The target is an outer membrane lipoprotein BamD-like domain-containing protein, with the sequence: MKPRLGVFLILMGLGFGCGGGQVEPALLADIEALEQRAFDGDDMVSDVRTALLVSYGDFARLHADHAFAPEALFRRADLLVSAGKFEQAVLQYQDLHDGYPKFDKRPDCALLMAFVYDVHLKDKPLARRAYLRTAAIHPGTPQAETALQSVAWMDGQGALPAEMLP

The starting design is a 66-residue minibinder, with the sequence: MSKEAVEELKEMHKNYLKKVKRELKEIKKDKSLSQIDKLLKSAYLTHYSIKMSEYVNMILEKAKKE

A model of the two together, with the target as the first chain:
């Protein structure tokens, strides 16, 4: 079953005082419908991508304390990467990481930011610093391990992964 | 590296990339995963494969200089 998102008309009427719960369900429904169109189809239509970028941002701005707010920003950053907006994606990951200290995917934000520097912006010094920062801030996580492996590979010193070996 | 070792590494890398492509398609179709879980799994698989491919290419380029 696909959840449905309506039009965004409730964004204008949703001020802080209109009972956030009612506004939240309608805006969430709008996002879910756009996501179904974007992710179930063949190619994402540019208008759907633009609407999702706006809606994720609007949700976090209007409902910053809602549990979905950091998740919306995380999805926004991923969508910015897919749109080739790499510098905006890095800023989104950074703002999310710093602005939501209890978000369970903060280690992911740190690692994915380093990945964008490395692969897309091709700034190896910044990528290296971002990987090492990931390991320093989020020690003992799989993200820290991946970050350190990436640094080793940048230095020509990593082992081939077991899943590549025969 | 020997000539044979170079060709083996190229073949292993090619087979790995085919496996990655297959796994990415499986993640997209996996109805047990939430949208965010699909995003995370795909991002990590893609990231890891790109970094590993860059490292394999460094090894192969070094072998050409010998």
């Amino acid at each position: 079953m696909k959840p449905r998102l309506g039009v965004f008309l409730i964004l204008m009427g949703l001020g802080f005082g209109c009972g956030g719960g009612q506004v939240e369900p309608a805006l969430l429904a709008d996002i879910e419908a756009l996501e179904q169109r974007a992710f179930d189809g063949d190619d994402m239509v540019s208008d759907v991508r633009t609407a999702l970028l706006v809606s994720y941002g609007d949700f976090a701005r209007l409902h910053a304390d809602h549990a979905f707010a950091p998740e919306a920003l995380f999805r926004r950053a991923d969508l910015l990467v897919s749109a080739g907006k790499f510098e905006q994606a890095v800023l989104q990951y950074q703002d999310l990481h710093d602005g939501y200290p209890k978000f369970d995917k903060r280690p992911d934000c740190a690692l994915l930011m380093a990945f964008v520097y490395d692969v897309h912006l091709k700034d190896k010094p910044l990528a290296r610093r971002a990987y090492l920062r990931t390991a320093a801030i989020h020690p003992g996580t799989p993200q820290a391990e991946t970050a350190l492996q990436s640094v080793a590979w940048m230095d020509g010193q990593g082992a081939l992964p077991a899943e590549m070996l025969p | 590296m020997s000539k044979e070792a170079v060709e083996e590494l190229k073949e292993m890398h090619k087979n790995y990339l085919k496996k990655v492509k297959r796994e990415l398609k499986e993640i997209k179709k996996d109805k047990s995963l939430s949208q965010i879980d699909k995003l995370l799994k795909s991002a990590y698989l893609t990231h890891y494969s790109i970094k590993m491919s860059e490292y394999v290419n460094m090894i192969l380029e070094k072998a050409k200089k010998e």

The site extends across several target helices and onto a loop near the C-terminus. At one end lie target residues F39, F74 and R75. In the middle, the acids D108 and D118 flank a hydrophobic patch formed by L111, L112, F115 and V119, and at the far end W153 leads into a glycine-rich loop and M164. The binder lays helix 2 along this surface, while helix 1 meets the target's last few residues.

All structures and binding outcomes described here are computed predictions, and none comes from an experiment. Each variant is built on and compared with the reference, meaning the best design up to that point.

## Variant 1: Y44L

Y44L, in binder helix 2, is predicted to be tolerated without gain, so the starting design remains the reference. The tyrosine hydrogen bonds to target D108 and lies against D108, L111 and L112, whereas leucine keeps only L112. Nearby, the backbone of binder L40 gains a hydrogen bond to target D78, which may offset some of the loss.

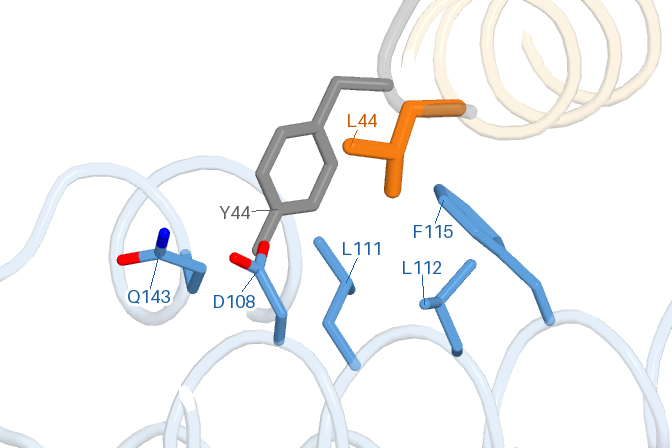
Y44L beside target D108, L111 and L112, with the old side chain in gray, the new one in orange and target residues in blue. These views use one predicted model apiece and draw its polar contacts as dashes; some don't hold up in repeat predictions, and the text doesn't count them.

## Variant 2: L39R

The L39R variant scores far above the starting design and becomes the reference. Leucine, early in helix 2, rests against target R75. Arginine instead meets target F39, forms a salt bridge with D78 and hydrogen bonds to S82. The likely advantage is that its long stem can still pack while its charged tip engages polar groups that leucine cannot satisfy.

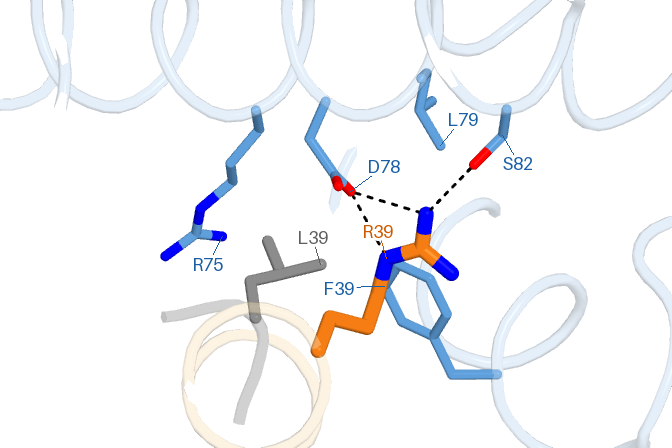
L39R with target F39, R75, D78 and S82.

## Variant 3: Y55I and V56W

Together, Y55I and V56W are predicted to be severely damaging, and neither is kept. Binder Y55, late in helix 2, lies against target W153, G156, G158 and L160 and hydrogen bonds to the G158 backbone. Isoleucine exchanges all of this for target M164, while tryptophan at position 56 adds target E163 to valine's contact with M164. The binder also shifts on the target. Lost loop contacts, the added bulk or both could be responsible.

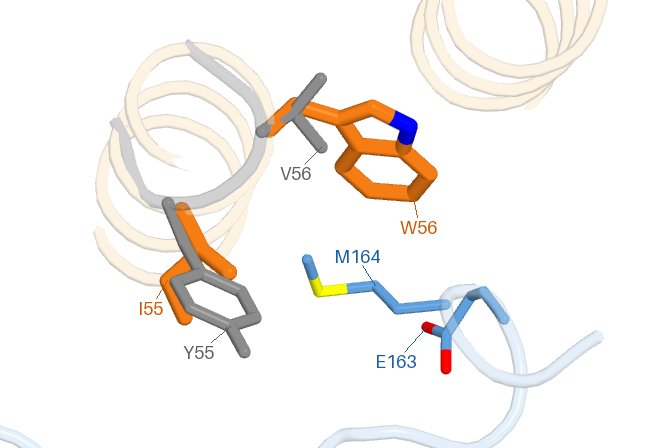
Y55I and V56W near target E163 and M164, with the old binder superposed on the new pose.

## Variant 4: I36W and Y55R

Combining I36W with Y55R ranks higher, and both substitutions enter the reference. Where isoleucine touches target F39 and R75, tryptophan also reaches E35, Y56, D78 and L79 and hydrogen bonds to E35. At the other end of the helix, arginine stays against target W153 and replaces tyrosine's backbone hydrogen bond to G158 with bonds to the backbones of G156 and Q157. The broader packing of the indole is a plausible source of the gain, but this variant cannot separate the two substitutions.

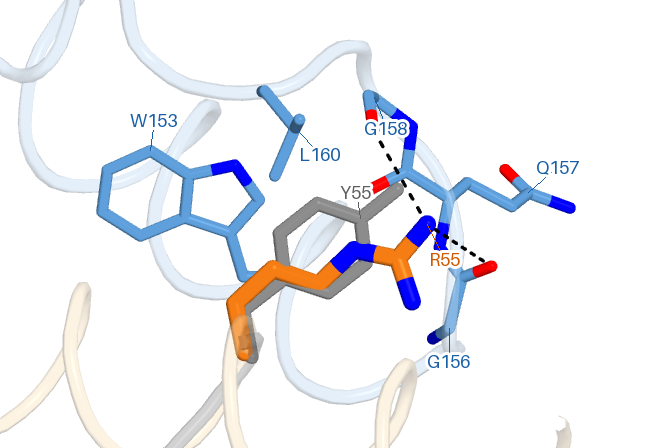
Y55R with target W153, G156, Q157 and G158.

## Variant 5: R55F

R55F ranks level with the reference, which keeps its arginine. Phenylalanine cannot make the hydrogen bonds to the target loop, yet it covers W153, G156, G158 and L160, much as tyrosine does. Aromatic packing appears able to stand in for those bonds. This also suggests, indirectly, that binder W36 matters more than R55 in the preceding pair.

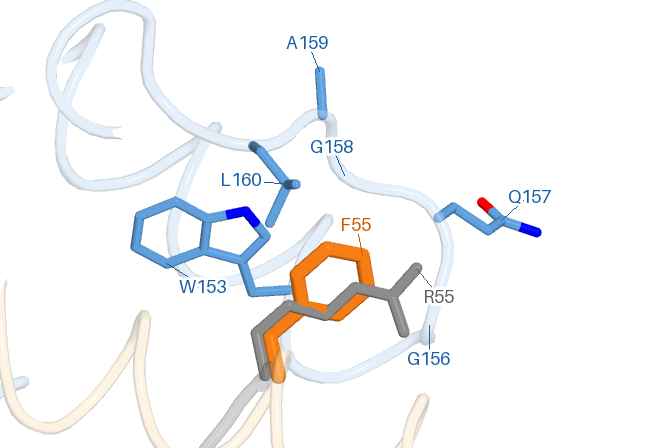
R55F with target W153 and the loop from G156 to L160.

## Variant 6: Q35H

With Q35H the ranking is essentially unchanged, and glutamine is retained. Both side chains sit at the start of helix 2 against target F39. The imidazole ring finds no additional partner, consistent with a peripheral position that accepts either residue.

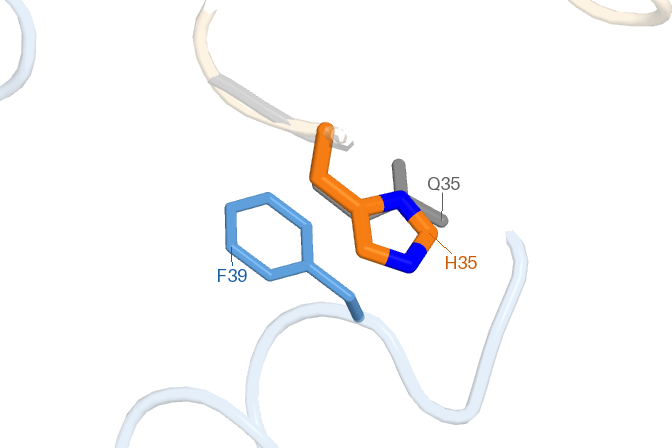
Q35H beside target F39.

## Variant 7: R55T

R55T scores below the reference and is not carried forward. Threonine still touches target W153 but loses arginine's packing and backbone hydrogen bonds at G156 and Q157. Since phenylalanine is tolerated without such bonds, the probable shortcoming is reach: a short, branched side chain leaves the loop unengaged.

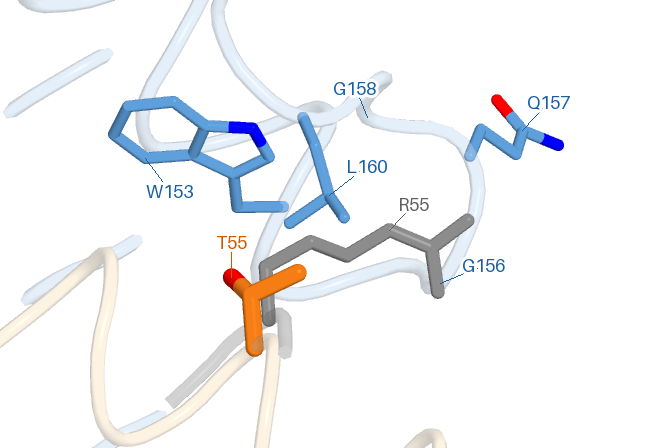
R55T with target W153, G156 and Q157.

## Variant 8: R39Y

The substitution R39Y is predicted to be damaging, so arginine stays. Tyrosine lies against target F39 and D78 but makes neither the salt bridge to D78 nor the hydrogen bond to S82. Binder L40 also loses target F74, and binder H47 loses its hydrogen bond to target H120. A large neutral side chain seems to be no replacement for a positive charge beside D78.

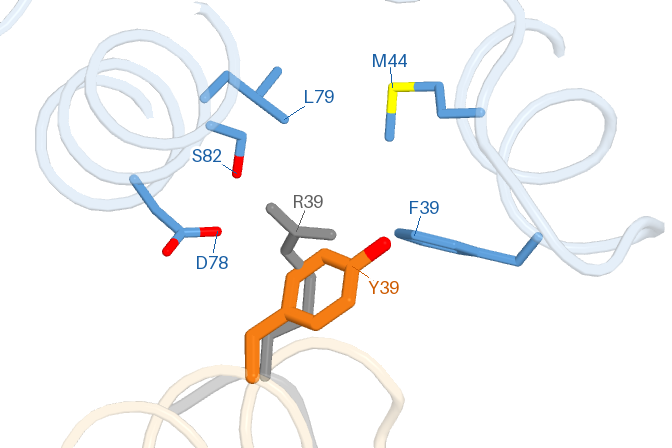
R39Y with target F39, D78 and S82.

## Variant 9: Y16F

Y16F, in helix 1, scores on a par with the reference and is not adopted. Removing the hydroxyl ends the contact with target E163, while the ring remains on M164. Elsewhere, binder K51 gains a contact with target S150, and the hydrogen bond from binder H47 to target H120 disappears. The hydroxyl at position 16 appears to contribute little.

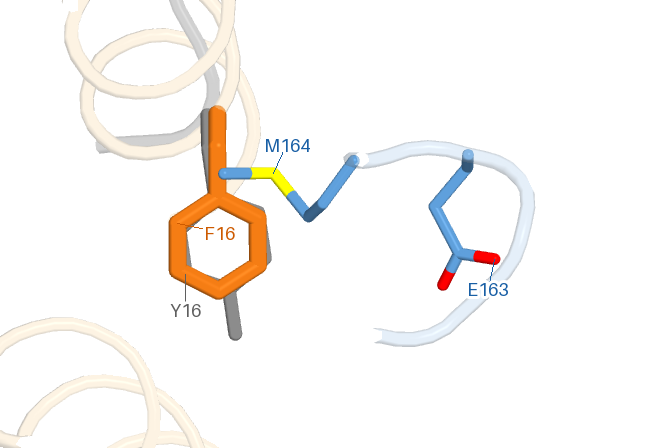
Y16F beside target E163 and M164.

## Variant 10: H47Y

The variant carrying H47Y ranks higher and takes over as the reference. Histidine, midway along helix 2, contacts target F115 and V119 and hydrogen bonds to H120. Tyrosine preserves these interactions and adds packing against L112 and H120, while binder Y44 gains packing against target D108. The larger ring probably fills the central hydrophobic patch more completely while still offering H120 a polar partner.

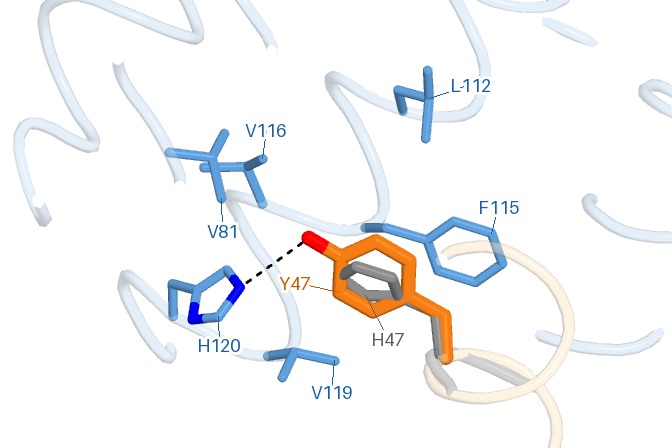
H47Y with target L112, F115, V119 and H120.

## Variant 11: W36E

W36E ranks lower, leaving tryptophan in place. Of the indole's contacts with target E35, F39, Y56, R75, D78 and L79, glutamate retains packing only against R75. It also puts a negative charge near E35, where tryptophan donates a hydrogen bond. Reduced packing and charge repulsion are both likely to contribute.

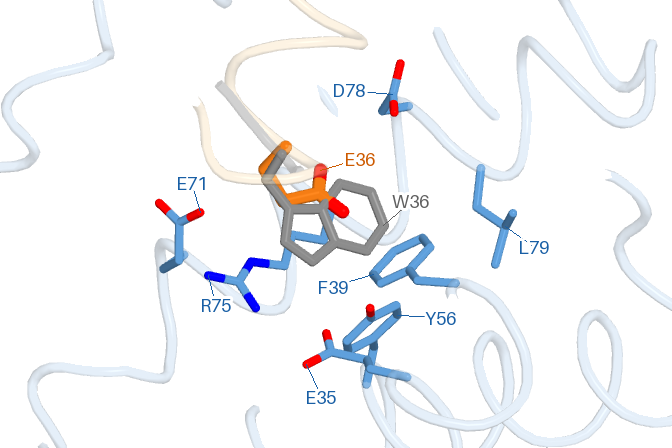
W36E with target E35, F39, Y56 and R75.

## Variant 12: Y48K

Y48K is predicted to be tolerated but brings no advantage, and the reference stands. Tyrosine leans on target W153, whereas lysine lies against T146. Binder K51, M52 and R55 also contact W153, which may explain why the ring at position 48 is dispensable.

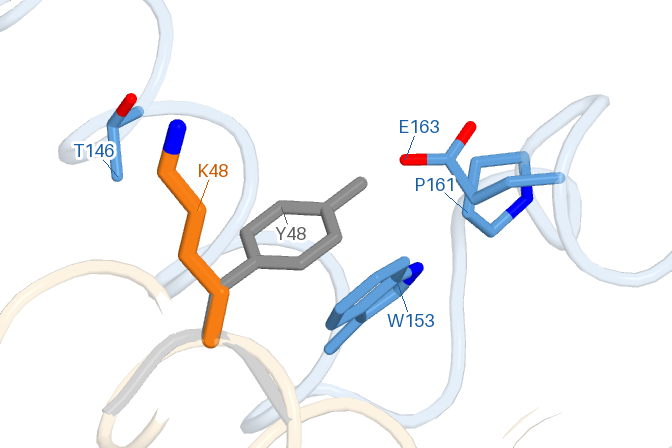
Y48K with target T146 and W153.

## Variant 13: W36V and Y44N

The pair W36V and Y44N scores far below the reference and is discarded. The variant cannot be placed reliably on the target, so its contacts are unknown. In the reference, binder W36 covers the surface around target F39 and R75, and binder Y44 covers target D108, L111, L112 and F115. Shrinking both side chains plausibly weakens two parts of the interface at once, although the share of each is unresolved.

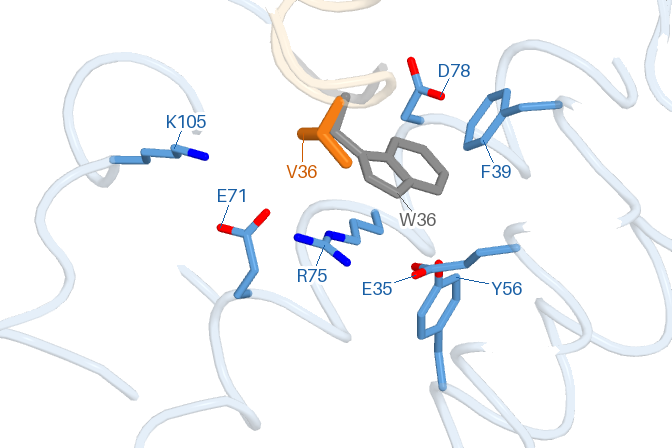
W36V near target E35, F39 and R75, with the variant superposed on the earlier design's pose.

## Variant 14: Y48Q

Y48Q leaves the ranking about where it is, and tyrosine is kept. Glutamine gives up the contact with target W153 and only grazes T146. Taken with the lysine variant, this suggests that position 48 adds little to predicted binding despite lying at the interface.

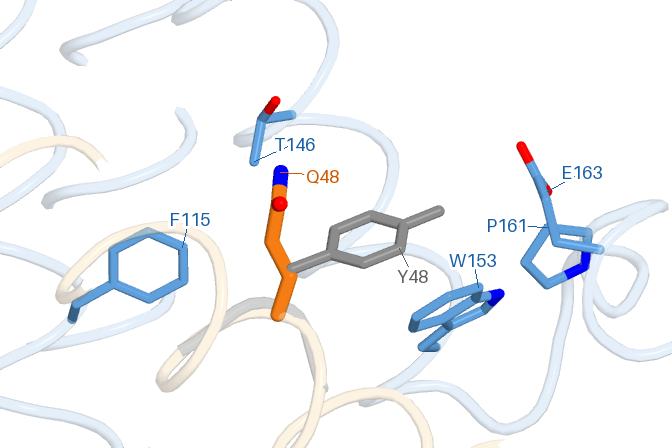
Y48Q with target T146, W153 and P161.

## Variant 15: Q35H and Y44F

Q35H and Y44F are jointly predicted to be tolerated, with no gain to displace the reference. Histidine again matches glutamine's contact with target F39. Phenylalanine keeps tyrosine's packing against target D108, L111, L112 and F115 but loses the hydrogen bond to D108. Because Q35H is neutral alone and Y44L also forgoes this bond without penalty, the hydroxyl seems unnecessary.

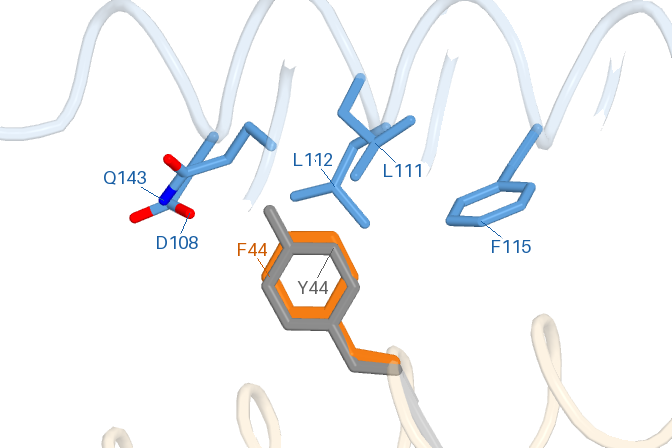
Y44F with target D108, L111, L112 and F115.

## Variant 16: Y44S and K51S

Introducing Y44S with K51S gives a design that ranks lower, and neither is retained. Serine at position 44 only brushes target L112 and F115, leaving much of the tyrosine's patch uncovered. Serine at position 51 stays near target W153 but loses lysine's packing and salt bridge with D118. A new salt bridge between binder D37 and target K105 apparently does not compensate. Either substitution, or both, may account for the decline.

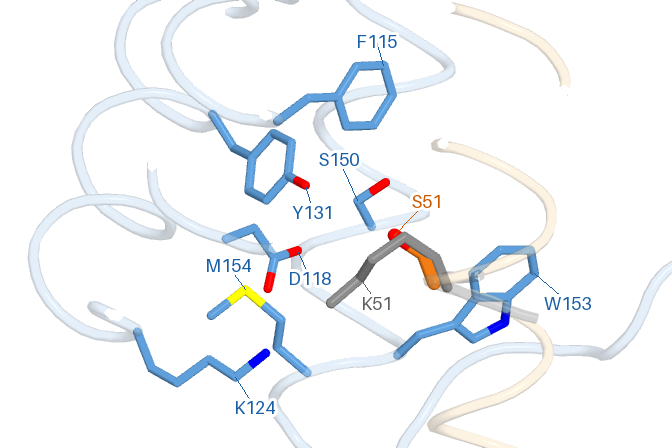
K51S with target D118, K124 and W153.

## Variant 17: R39T and L40M

R39T combined with L40M scores below the reference and is set aside. Threonine makes only marginal contact with target F39 and D78 and lacks arginine's polar interactions with D78 and S82. Methionine keeps leucine's contact with target F74 and adds D78. Loss of the arginine is the likelier cause, given the other variants at position 39, but L40M is not tested alone.

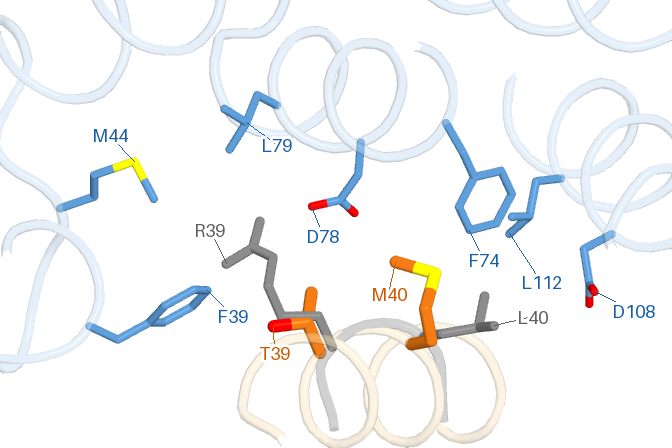
R39T and L40M with target F39, F74 and D78.

## The resulting design and the target's preferences

The best design overall is variant 10, which carries I36W, L39R, H47Y and Y55R. It ranks far higher than the starting design, and its interface is predicted with confidence.

Its sequence is: MSKEAVEELKEMHKNYLKKVKRELKEIKKDKSLSQWDKRLKSAYLTYYSIKMSERVNMILEKAKKE

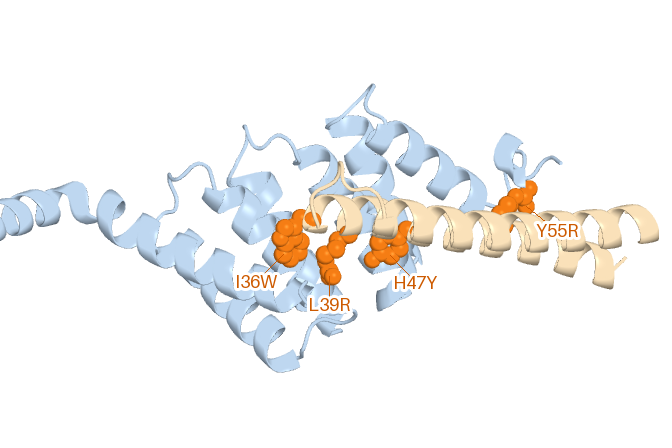
The whole final complex, with the target in pale blue, the binder in pale orange and side chains that differ from the start as orange spheres.

The predictions favor a binder whose helix 2 engages both ends and the middle of the site. The clearest preference is for arginine at binder position 39, within reach of target D78 and S82; designs with leucine, tyrosine or threonine there rank lower. Beside it, position 36 favors tryptophan, which combines broad packing with a hydrogen bond to target E35. An acidic residue there is best avoided.

In the middle, tyrosine is preferred to histidine at binder position 47, where it spans target L112, F115, V119 and H120. Position 44 accepts tyrosine, phenylalanine or, in the starting design, leucine, which points to hydrophobic coverage as its main role. Small polar residues there, and removal of the binder K51 salt bridge to target D118, appear unfavorable, although that evidence comes only from paired substitutions.

At the far end, binder position 55 favors a long or aromatic side chain, such as arginine or phenylalanine, that reaches both target W153 and the adjoining loop. Threonine is disfavored there, as is isoleucine combined with tryptophan at position 56. Binder positions 16, 35 and 48 tolerate the substitutions tried and appear to offer the most freedom, provided that the large side chains at positions 36, 39, 47 and 55 are preserved.